User: The target is a Spaetzle domain-containing protein from Lymnaea stagnalis.

Target sequence: MECCPSETHYIHPRAGISRGGWLLEIYRDERTMQKFYQTACKDDVRDQPCHYIKHEYQPASRCVQRFSYVYAFVRFFNVSENFRLDYIRVKSSCSCELDLTLQDEIELH

Starting nanobody, numbered sequentially like the target: QVQLVETGGGLVQAGGSLRLSCAASGSTSGIDAMGWFRQAPGKEREFVATIIWYDGGTYYADSVKGRFTISRDNGKNMVYLQMHSLKPEDTAIYYCAADGANEDDIGDSSLYWGQGTQVTVSS

Here is the predicted structure of the unmutated complex.
Amino acid sequence: MECCPSETHYIHPRAGISRGGWLLEIYRDERTMQKFYQTACKDDVRDQPCHYIKHEYQPASRCVQRFSYVYAFVRFFNVSENFRLDYIRVKSSCSCELDLTLQDEIELH
Amino acid sequence: QVQLVETGGGLVQAGGSLRLSCAASGSTSGIDAMGWFRQAPGKEREFVATIIWYDGGTYYADSVKGRFTISRDNGKNMVYLQMHSLKPEDTAIYYCAADGANEDDIGDSSLYWGQGTQVTVSS
């Protein structure tokens, strides 16, 4: 069983988020769709306490959506410019994060 | 299948303020980002602002930076655009947009658009 259950799918997005946080149009036509391999936290898992860790750690834990960047053919949503290669953000994993800096006498054994 | 409904548009004098709201409904758990675009008469739709769902990061077009603020209400699937120091050049139809998964094909994502709300700034 996974501490942070996730799903992996190929996706065919119309829009992507650049390294600078801009929303970009992803090139698509009837014969060509850019596809990306994406691993997302399940809806009821993202930002929730992690499964299968010690009980004393669960309140300081959460399942975090992680991202990576891949090249795609994109442009700003102003149709006057040509498409170009740039990085877009894809969901890459769902991982458990512990914040033990909030130590209010958590018992560690 | 996300539905977006904008409210808050209207007529305002130059230098005035307005707050636009966008309510998202339907399959909203897959939303990665929401934002605002606008389209003035005879011009192409242009980017205004984006808020990133997972970390709350905000991004703005240069033409509105310092005057407009995008925000969200995490518990209500609401995104807001607070507009200050409005100019006649800000007159446009303002569209809310969301980047999220298509409910009928979870391997496909779409950019969803609202119907738009008119903002008119008189001089």
């Amino acid at each position: 069983m996974e501490c942070c259950p996730s799903e992996t799918h190929y996706i065919h997005p119309r829009a992507g988020i650049s390294r600078g946080g801009w929303l970009l149009e992803i090139y698509r036509d009837e014969r060509t769709m850019q596809k990306f391999y994406q691993t997302a936290c399940k809806d009821d898992v993202r930002d929730q306490p992690c499964h299968y860790i010690k009980h004393e750690y669960q309140p300081a834990s959460r399942c975090v959506q992680r991202f990576s960047y891949v090249y795609a053919f994109v442009r700003f949503f102003n149709v006057s410019e040509n498409f170009r290669l740039d990085y877009i953000r894809v969901k890459s994993s769902c991982s458990c994060e512990l914040d033990l800096t909030l130590q209010d006498e958590i018992e560690l054994h | 299948q996300v539905q977006l409904v904008e409210t808050g548009g209207g007529l305002v004098q130059a230098g005035g303020s307005l707050r636009l709201s966008c309510a998202a409904s339907g399959s909203t758990s897959g939303i990665d980002a929401m934002g605002w675009f606008r389209q003035a008469p005879g011009k192409e739709r242009e980017f205004v602002a984006t808020i990133i769902w997972y970390d709350g990061g905000t991004y703005y077009a240069d033409s509105v930076k310092g005057r407009f603020t995008i925000s969200r209400d995490n518990g209500k699937n609401m995104v807001y655009l607070q507009m200050h120091s409005l100019k006649p050049e800000d007159t446009a139809i303002y569209y809310c947009a969301a980047d999220g998964a298509n409910e009928d094909d979870i391997g496909d994502s779409s950019l969803y658009w609202g119907q738009g709300t008119q903002v008119t700034v008189s001089s």

Advisor: Every structure and every effect on binding here is a model's prediction, and none is measured.

User: What happens with alanine in place of the binder's Ser110, a CDR3 residue that only grazes the target's Arg14?

Advisor: The edit is predicted to be neutral. Alanine makes no lasting contact, and the serine hydroxyl seems to contribute little. The starting sequence remains the working design.

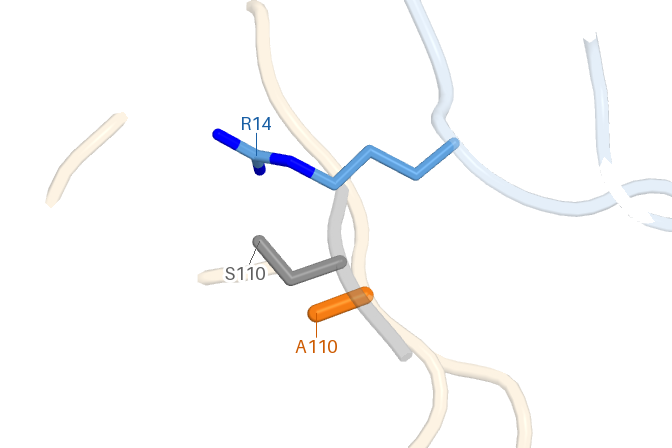
Alanine in place of Ser110 near Arg14, with the old side chain gray, the new one orange and target residues blue. In every panel, a dashed line is a polar contact in that particular model; the description keeps to bonds found in a majority of the models.

User: And alanine in place of both Ser29 and Gly30, in CDR1? The serine hydrogen-bonds to the target's Asp43 and Arg46, and the glycine brushes its Lys91.

Advisor: The score is essentially unchanged, so neither edit is kept. Ala29 only skims Asp43 and Ala30 has no regular partner, suggesting that those hydrogen bonds are dispensable.

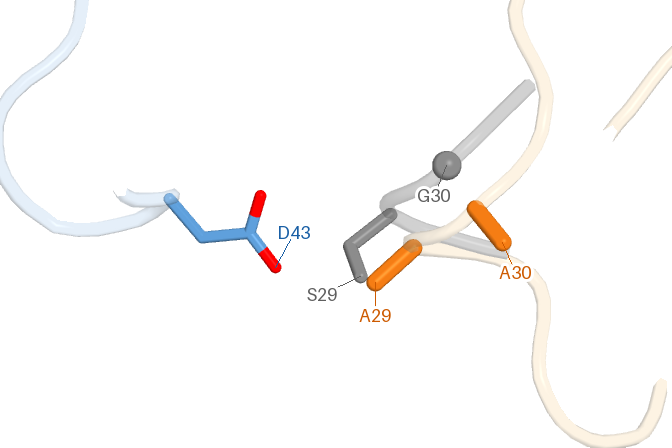
Alanines in place of Ser29 and Gly30, with the target's Asp43.

User: What about tyrosine in place of Ser109, which rests on the target's Pro13, with asparagine in place of Ser110?

Advisor: The modelled interface improves greatly, and this becomes the working design. Tyr109 lies against the target's Ile11 and Pro13, pairs backbones with Arg14, and hydrogen-bonds to Gln38 and Lys91. Asn110 settles against Arg14. The ring plausibly covers nonpolar surface while its hydroxyl reaches polar partners, though the two edits share the credit.

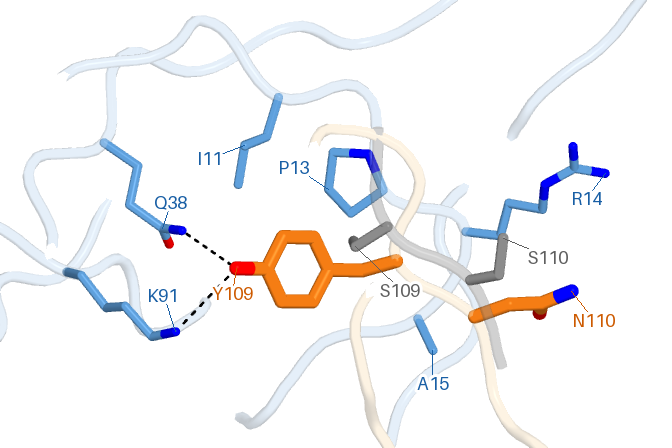
Tyrosine in place of Ser109 and asparagine in place of Ser110, with the target's Ile11, Pro13, Arg14, Ala15, Gln38 and Lys91.

User: Suppose we put glutamate in place of Asp32 and threonine in place of Asp108. Asp32 forms a salt bridge with the target's Lys91, while Asp108 forms one with Arg14 and touches His12.

Advisor: That design is far inferior by the score and is dropped. The model cannot place the binder reliably, so contacts offer no explanation and neither edit can be singled out.

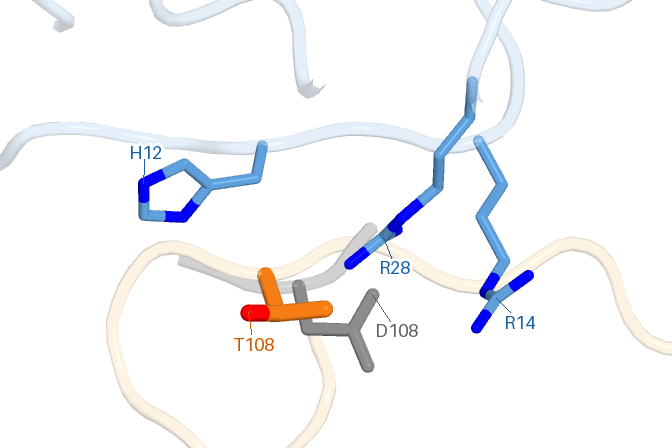
Threonine in place of Asp108, with the target's His12, Arg14 and Arg28.

User: How about lysine in place of Ile106, which contacts the target's His9, and leucine in place of Tyr109, with its packing and hydrogen bonds?

Advisor: The pair is predicted to destabilize the complex severely, so the working design stands. Lys106 finds no stable partner. Leu109 keeps the packing and backbone pairing but cannot hydrogen-bond to the target's Gln38 or Lys91. The missing hydroxyl may matter, as may a positive charge introduced near a basic stretch of the target.

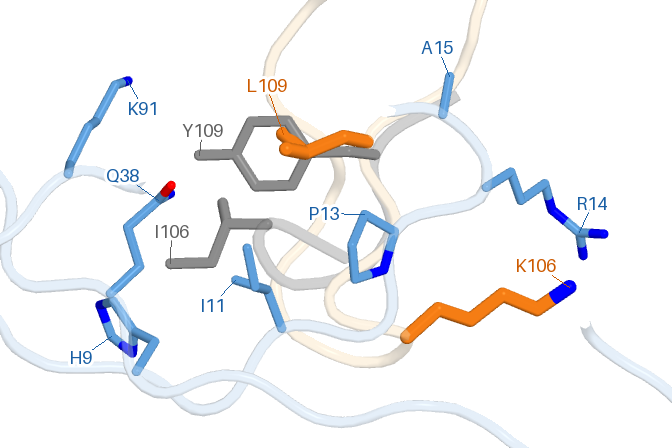
Leucine in place of Tyr109 and lysine in place of Ile106, with target residues including His9, Ile11, Pro13, Gln38 and Lys91.

User: Consider threonine in place of Ser29, now only lightly engaged, and histidine in place of Tyr54. That CDR2 tyrosine touches the target's Arg46, Gln65 and Phe67 and hydrogen-bonds to Lys91.

Advisor: This design is predicted to bind worse and is set aside. Thr29 hydrogen-bonds to the target's Asp43, but His54 retains only Phe67. The smaller ring's shorter reach is the likelier cause.

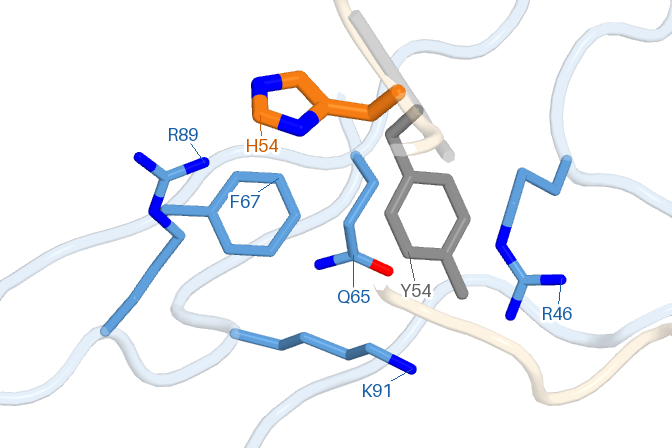
Histidine in place of Tyr54, with the target's Arg46, Gln65, Phe67, Arg89 and Lys91.

User: What of proline in place of Asp99, with asparagine in place of Asp108? Asp99, in CDR3, skims the target's Ala15, Gly16, Ile17 and Leu23, and Asp108 has its salt bridge to Arg14.

Advisor: Together they are predicted to be strongly deleterious and are discarded. No dependable binding arrangement emerges. Proline might distort the base of CDR3, but its effect cannot be separated from the asparagine's.

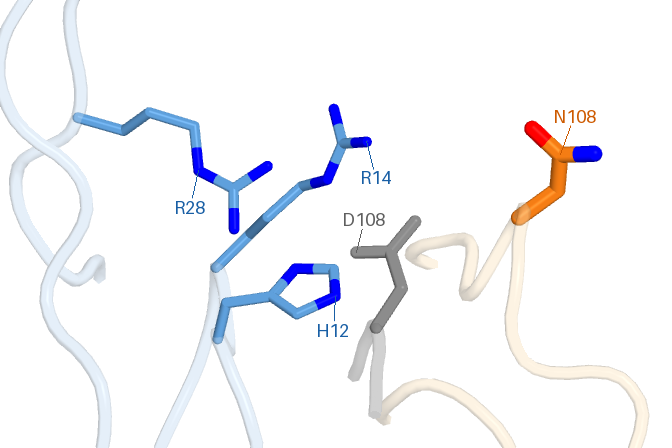
Asparagine in place of Asp108, overlaid on the earlier design's pose, with the target's His12, Arg14 and Arg28.

User: And valine in place of that same Asp99, with glutamate in place of Ala101, which has no consistent target contact?

Advisor: The design is superior by the score, and both edits enter the working design. Val99 nestles against the target's Ala15 and Leu23, and the binder's Tyr109 gains a backbone hydrogen bond to Ala15. Glu101 stays unengaged. A nonpolar side chain probably suits this greasy patch better than a carboxylate, although valine is not tested alone.

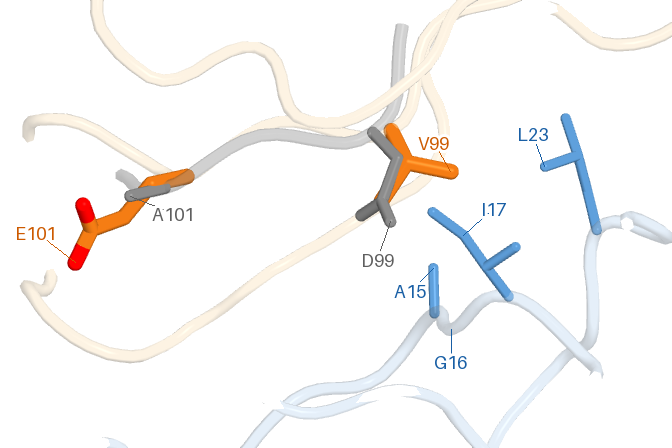
Valine in place of Asp99 and glutamate in place of Ala101, with the target's Ala15, Gly16, Ile17 and Leu23.

User: What about phenylalanine in place of Ile52 and glutamate in place of Ile106? Ile52, in CDR2, leans on the target's Ile17, and Ile106 now hydrogen-bonds to His12 through its backbone.

Advisor: The pair is predicted to stabilize the complex, and both are carried forward. Phe52 keeps Ile17 and also reaches the target's Phe67 and Arg89, while Glu106 preserves the backbone bond. The larger ring offers the clearer explanation, but the added negative charge could also help.

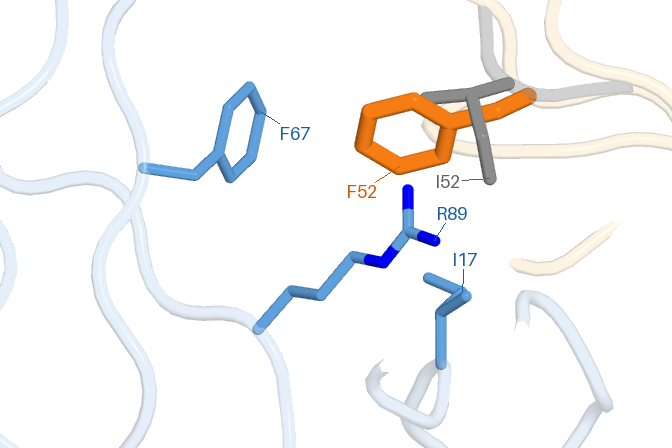
Phenylalanine in place of Ile52, with the target's Ile17, Phe67 and Arg89.

User: What does threonine in place of Asp108 do alone, given the aspartate's contacts with the target's His12 and Arg14?

Advisor: The modelled interface deteriorates, so aspartate stays. Thr108 hydrogen-bonds to His12 and touches Arg14 without a salt bridge. The binder's Glu106 and Asn110 also lose their contacts, so the branched side chain may unsettle the loop.

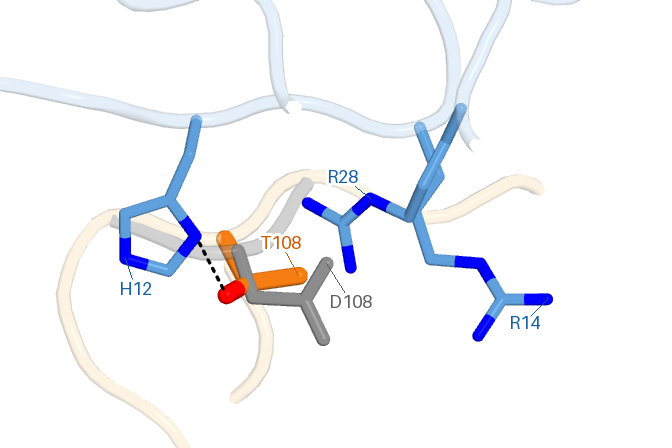
Threonine in place of Asp108, with the target's His12, Arg14 and Arg28.

User: And leucine in place of Val99, which now sits against the target's Ala15, Ile17 and Leu23?

Advisor: Leucine is predicted to be beneficial and joins the working design. It keeps all three contacts and adds the target's Gly16, while the binder's Ala61 and Leu111 gain contacts with Trp22 and Leu23, respectively. The longer side chain probably fills the nonpolar patch more completely.

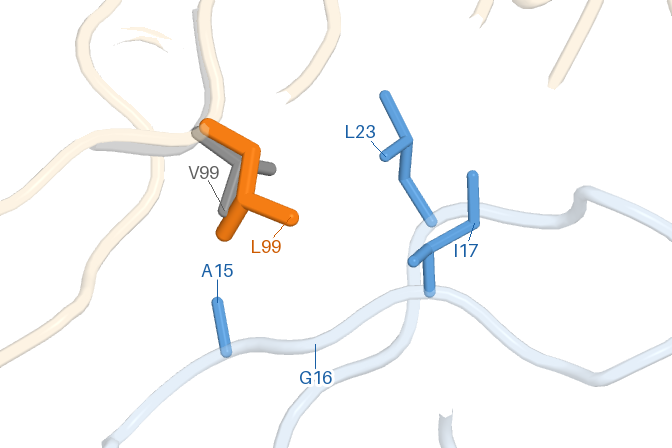
Leucine in place of Val99, with the target's Ala15, Gly16, Ile17 and Leu23.

User: Take glutamate in place of Asp32, the partner of the target's Lys91, with tyrosine in place of Phe52, which meets Ile17, Phe67 and Arg89.

Advisor: This design is inferior by the score and is not adopted. Both new residues keep their predecessors' partners, so the contacts do not explain the decline.

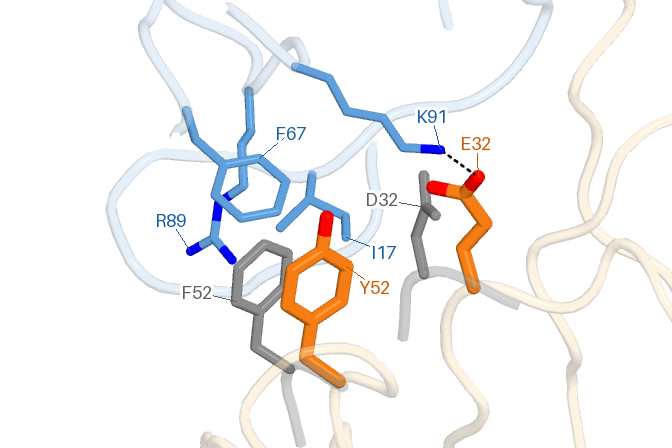
Tyrosine in place of Phe52 and glutamate in place of Asp32, with the target's Ile17, Phe67, Arg89 and Lys91.

User: What about glycine in place of Asp108, which now touches the target's His12 and forms salt bridges with both Arg14 and Arg28?

Advisor: The predicted effect is neutral, and the working design keeps aspartate. Gly108 merely grazes His12, so the salt bridges appear expendable. Threonine's penalty may therefore reflect its shape more than the missing charge, or glycine's flexibility may offset the loss.

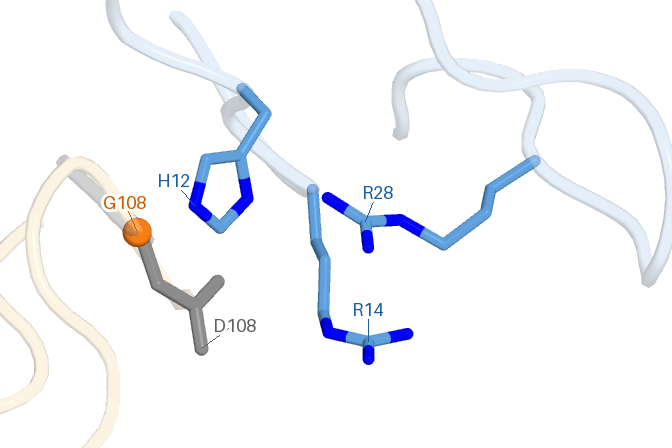
Glycine in place of Asp108, with the target's His12, Arg14 and Arg28.

User: How about threonine in place of Leu99, which covers the target's Ala15 to Ile17 and Leu23, with alanine in place of Asp105, which brushes His12?

Advisor: The design is predicted to bind much worse and is dropped. Thr99 retains only Leu23, Ala105 has no lasting partner, and the binder's Tyr109 loses its backbone bond to Ala15. A new salt bridge from Glu101 to the target's Lys91 does not compensate. A small polar residue at 99 probably leaves the patch underfilled, though the edit at 105 may contribute.

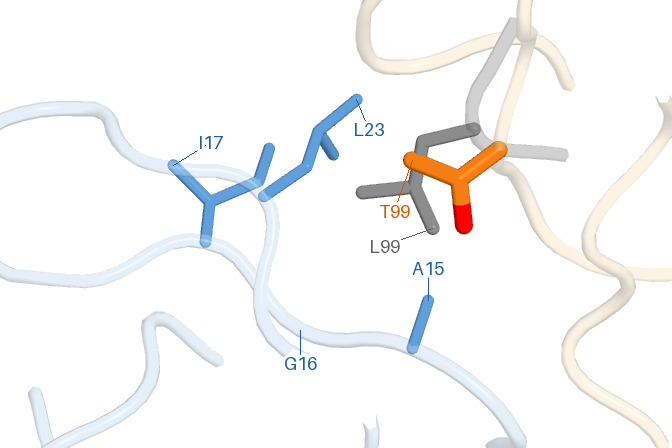
Threonine in place of Leu99, with the target's Ala15, Gly16, Ile17 and Leu23.

User: And arginine in place of Tyr59? This CDR2 residue lies over the target's Gly20 and Gly21 and hydrogen-bonds to Arg89.

Advisor: By the score it makes little difference, so tyrosine stays. Arg59 rests against the target's Gly21 and Trp22, and that new packing may offset the lost hydrogen bond.

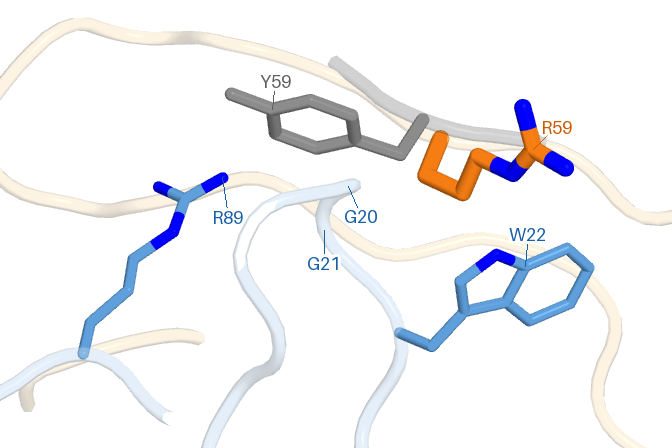
Arginine in place of Tyr59, with the target's Gly20, Gly21, Trp22 and Arg89.

User: What about glutamate in place of Tyr109, which covers the target's Ile11 and Pro13, pairs backbones with Arg14 and Ala15, and hydrogen-bonds to Gln38?

Advisor: The modelled interface deteriorates sharply, and tyrosine is retained. Glu109 forms a salt bridge with Arg14 but gives up the other partners and the backbone pairing. This single edit suggests that the tyrosine anchors CDR3 in a way a charge pair cannot.

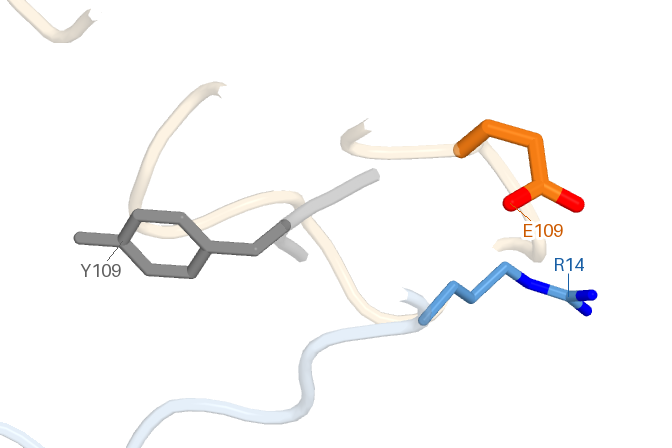
Glutamate in place of Tyr109, with the old binder overlaid on the new pose and the target's Arg14 drawn.

User: And tyrosine in place of Phe52 with phenylalanine in place of Tyr59? The first touches the target's Ile17, Phe67 and Arg89, and the second Gly20, Gly21 and Arg89.

Advisor: The combination is predicted to be deleterious and is not kept. Tyr52 loses Phe67, and Phe59 stays over the glycines without the hydrogen bond to Arg89. Both designs containing Tyr52 decline, hinting that a hydroxyl fits poorly there, but each carries a second edit.

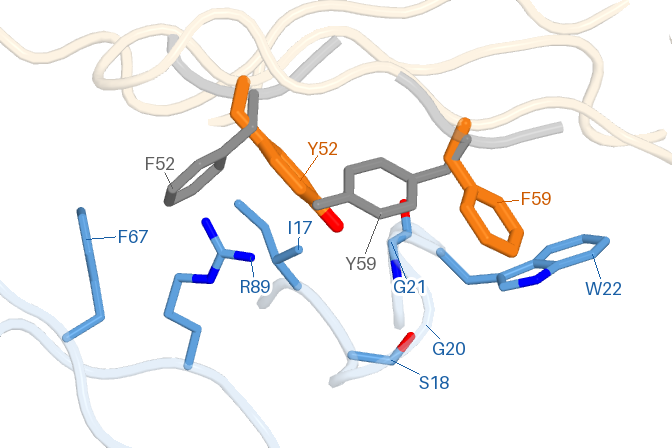
Tyrosine in place of Phe52 and phenylalanine in place of Tyr59, with target residues including Ile17, Gly20, Gly21, Phe67 and Arg89.

User: Which design is best overall, and what does this target want?

Advisor: The best carries Phe52, Leu99, Glu101, Glu106, Tyr109 and Asn110. It is far superior to the start by the score, and its interface is confidently predicted.

Its sequence: QVQLVETGGGLVQAGGSLRLSCAASGSTSGIDAMGWFRQAPGKEREFVATIFWYDGGTYYADSVKGRFTISRDNGKNMVYLQMHSLKPEDTAIYYCAALGENEDDEGDYNLYWGQGTQVTVSS

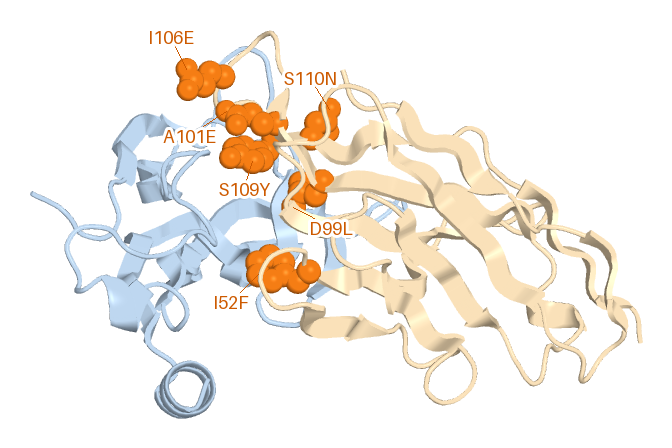
The whole final complex, with the target pale blue, the binder pale orange and side chains that differ from the start as orange spheres.

The predictions favor a CDR3 that pairs backbones with the target's His12, Arg14 and Ala15. The best-supported side chains are tyrosine at binder position 109, spanning the target's Ile11, Pro13 and Gln38, and nonpolar leucine at 99, covering Ala15 to Ile17 and Leu23. With less certainty, they favor phenylalanine at 52 and tyrosine at 54, both against the target's Phe67.

The binder's Asp32 pairs with the target's Lys91, and framework residues Phe37, Phe47 and Trp113 cover the target's Trp22, Leu23 and Phe77, though none is tested alone. Position 59 tolerates arginine, and 108 tolerates glycine.

The predictions disfavor glutamate at 109 and threonine at 108. Judging from paired edits, they also argue against polar residues or proline at 99, histidine at 54 and tyrosine at 52. Overall, they favor well-fitted nonpolar and aromatic side chains over extra salt bridges.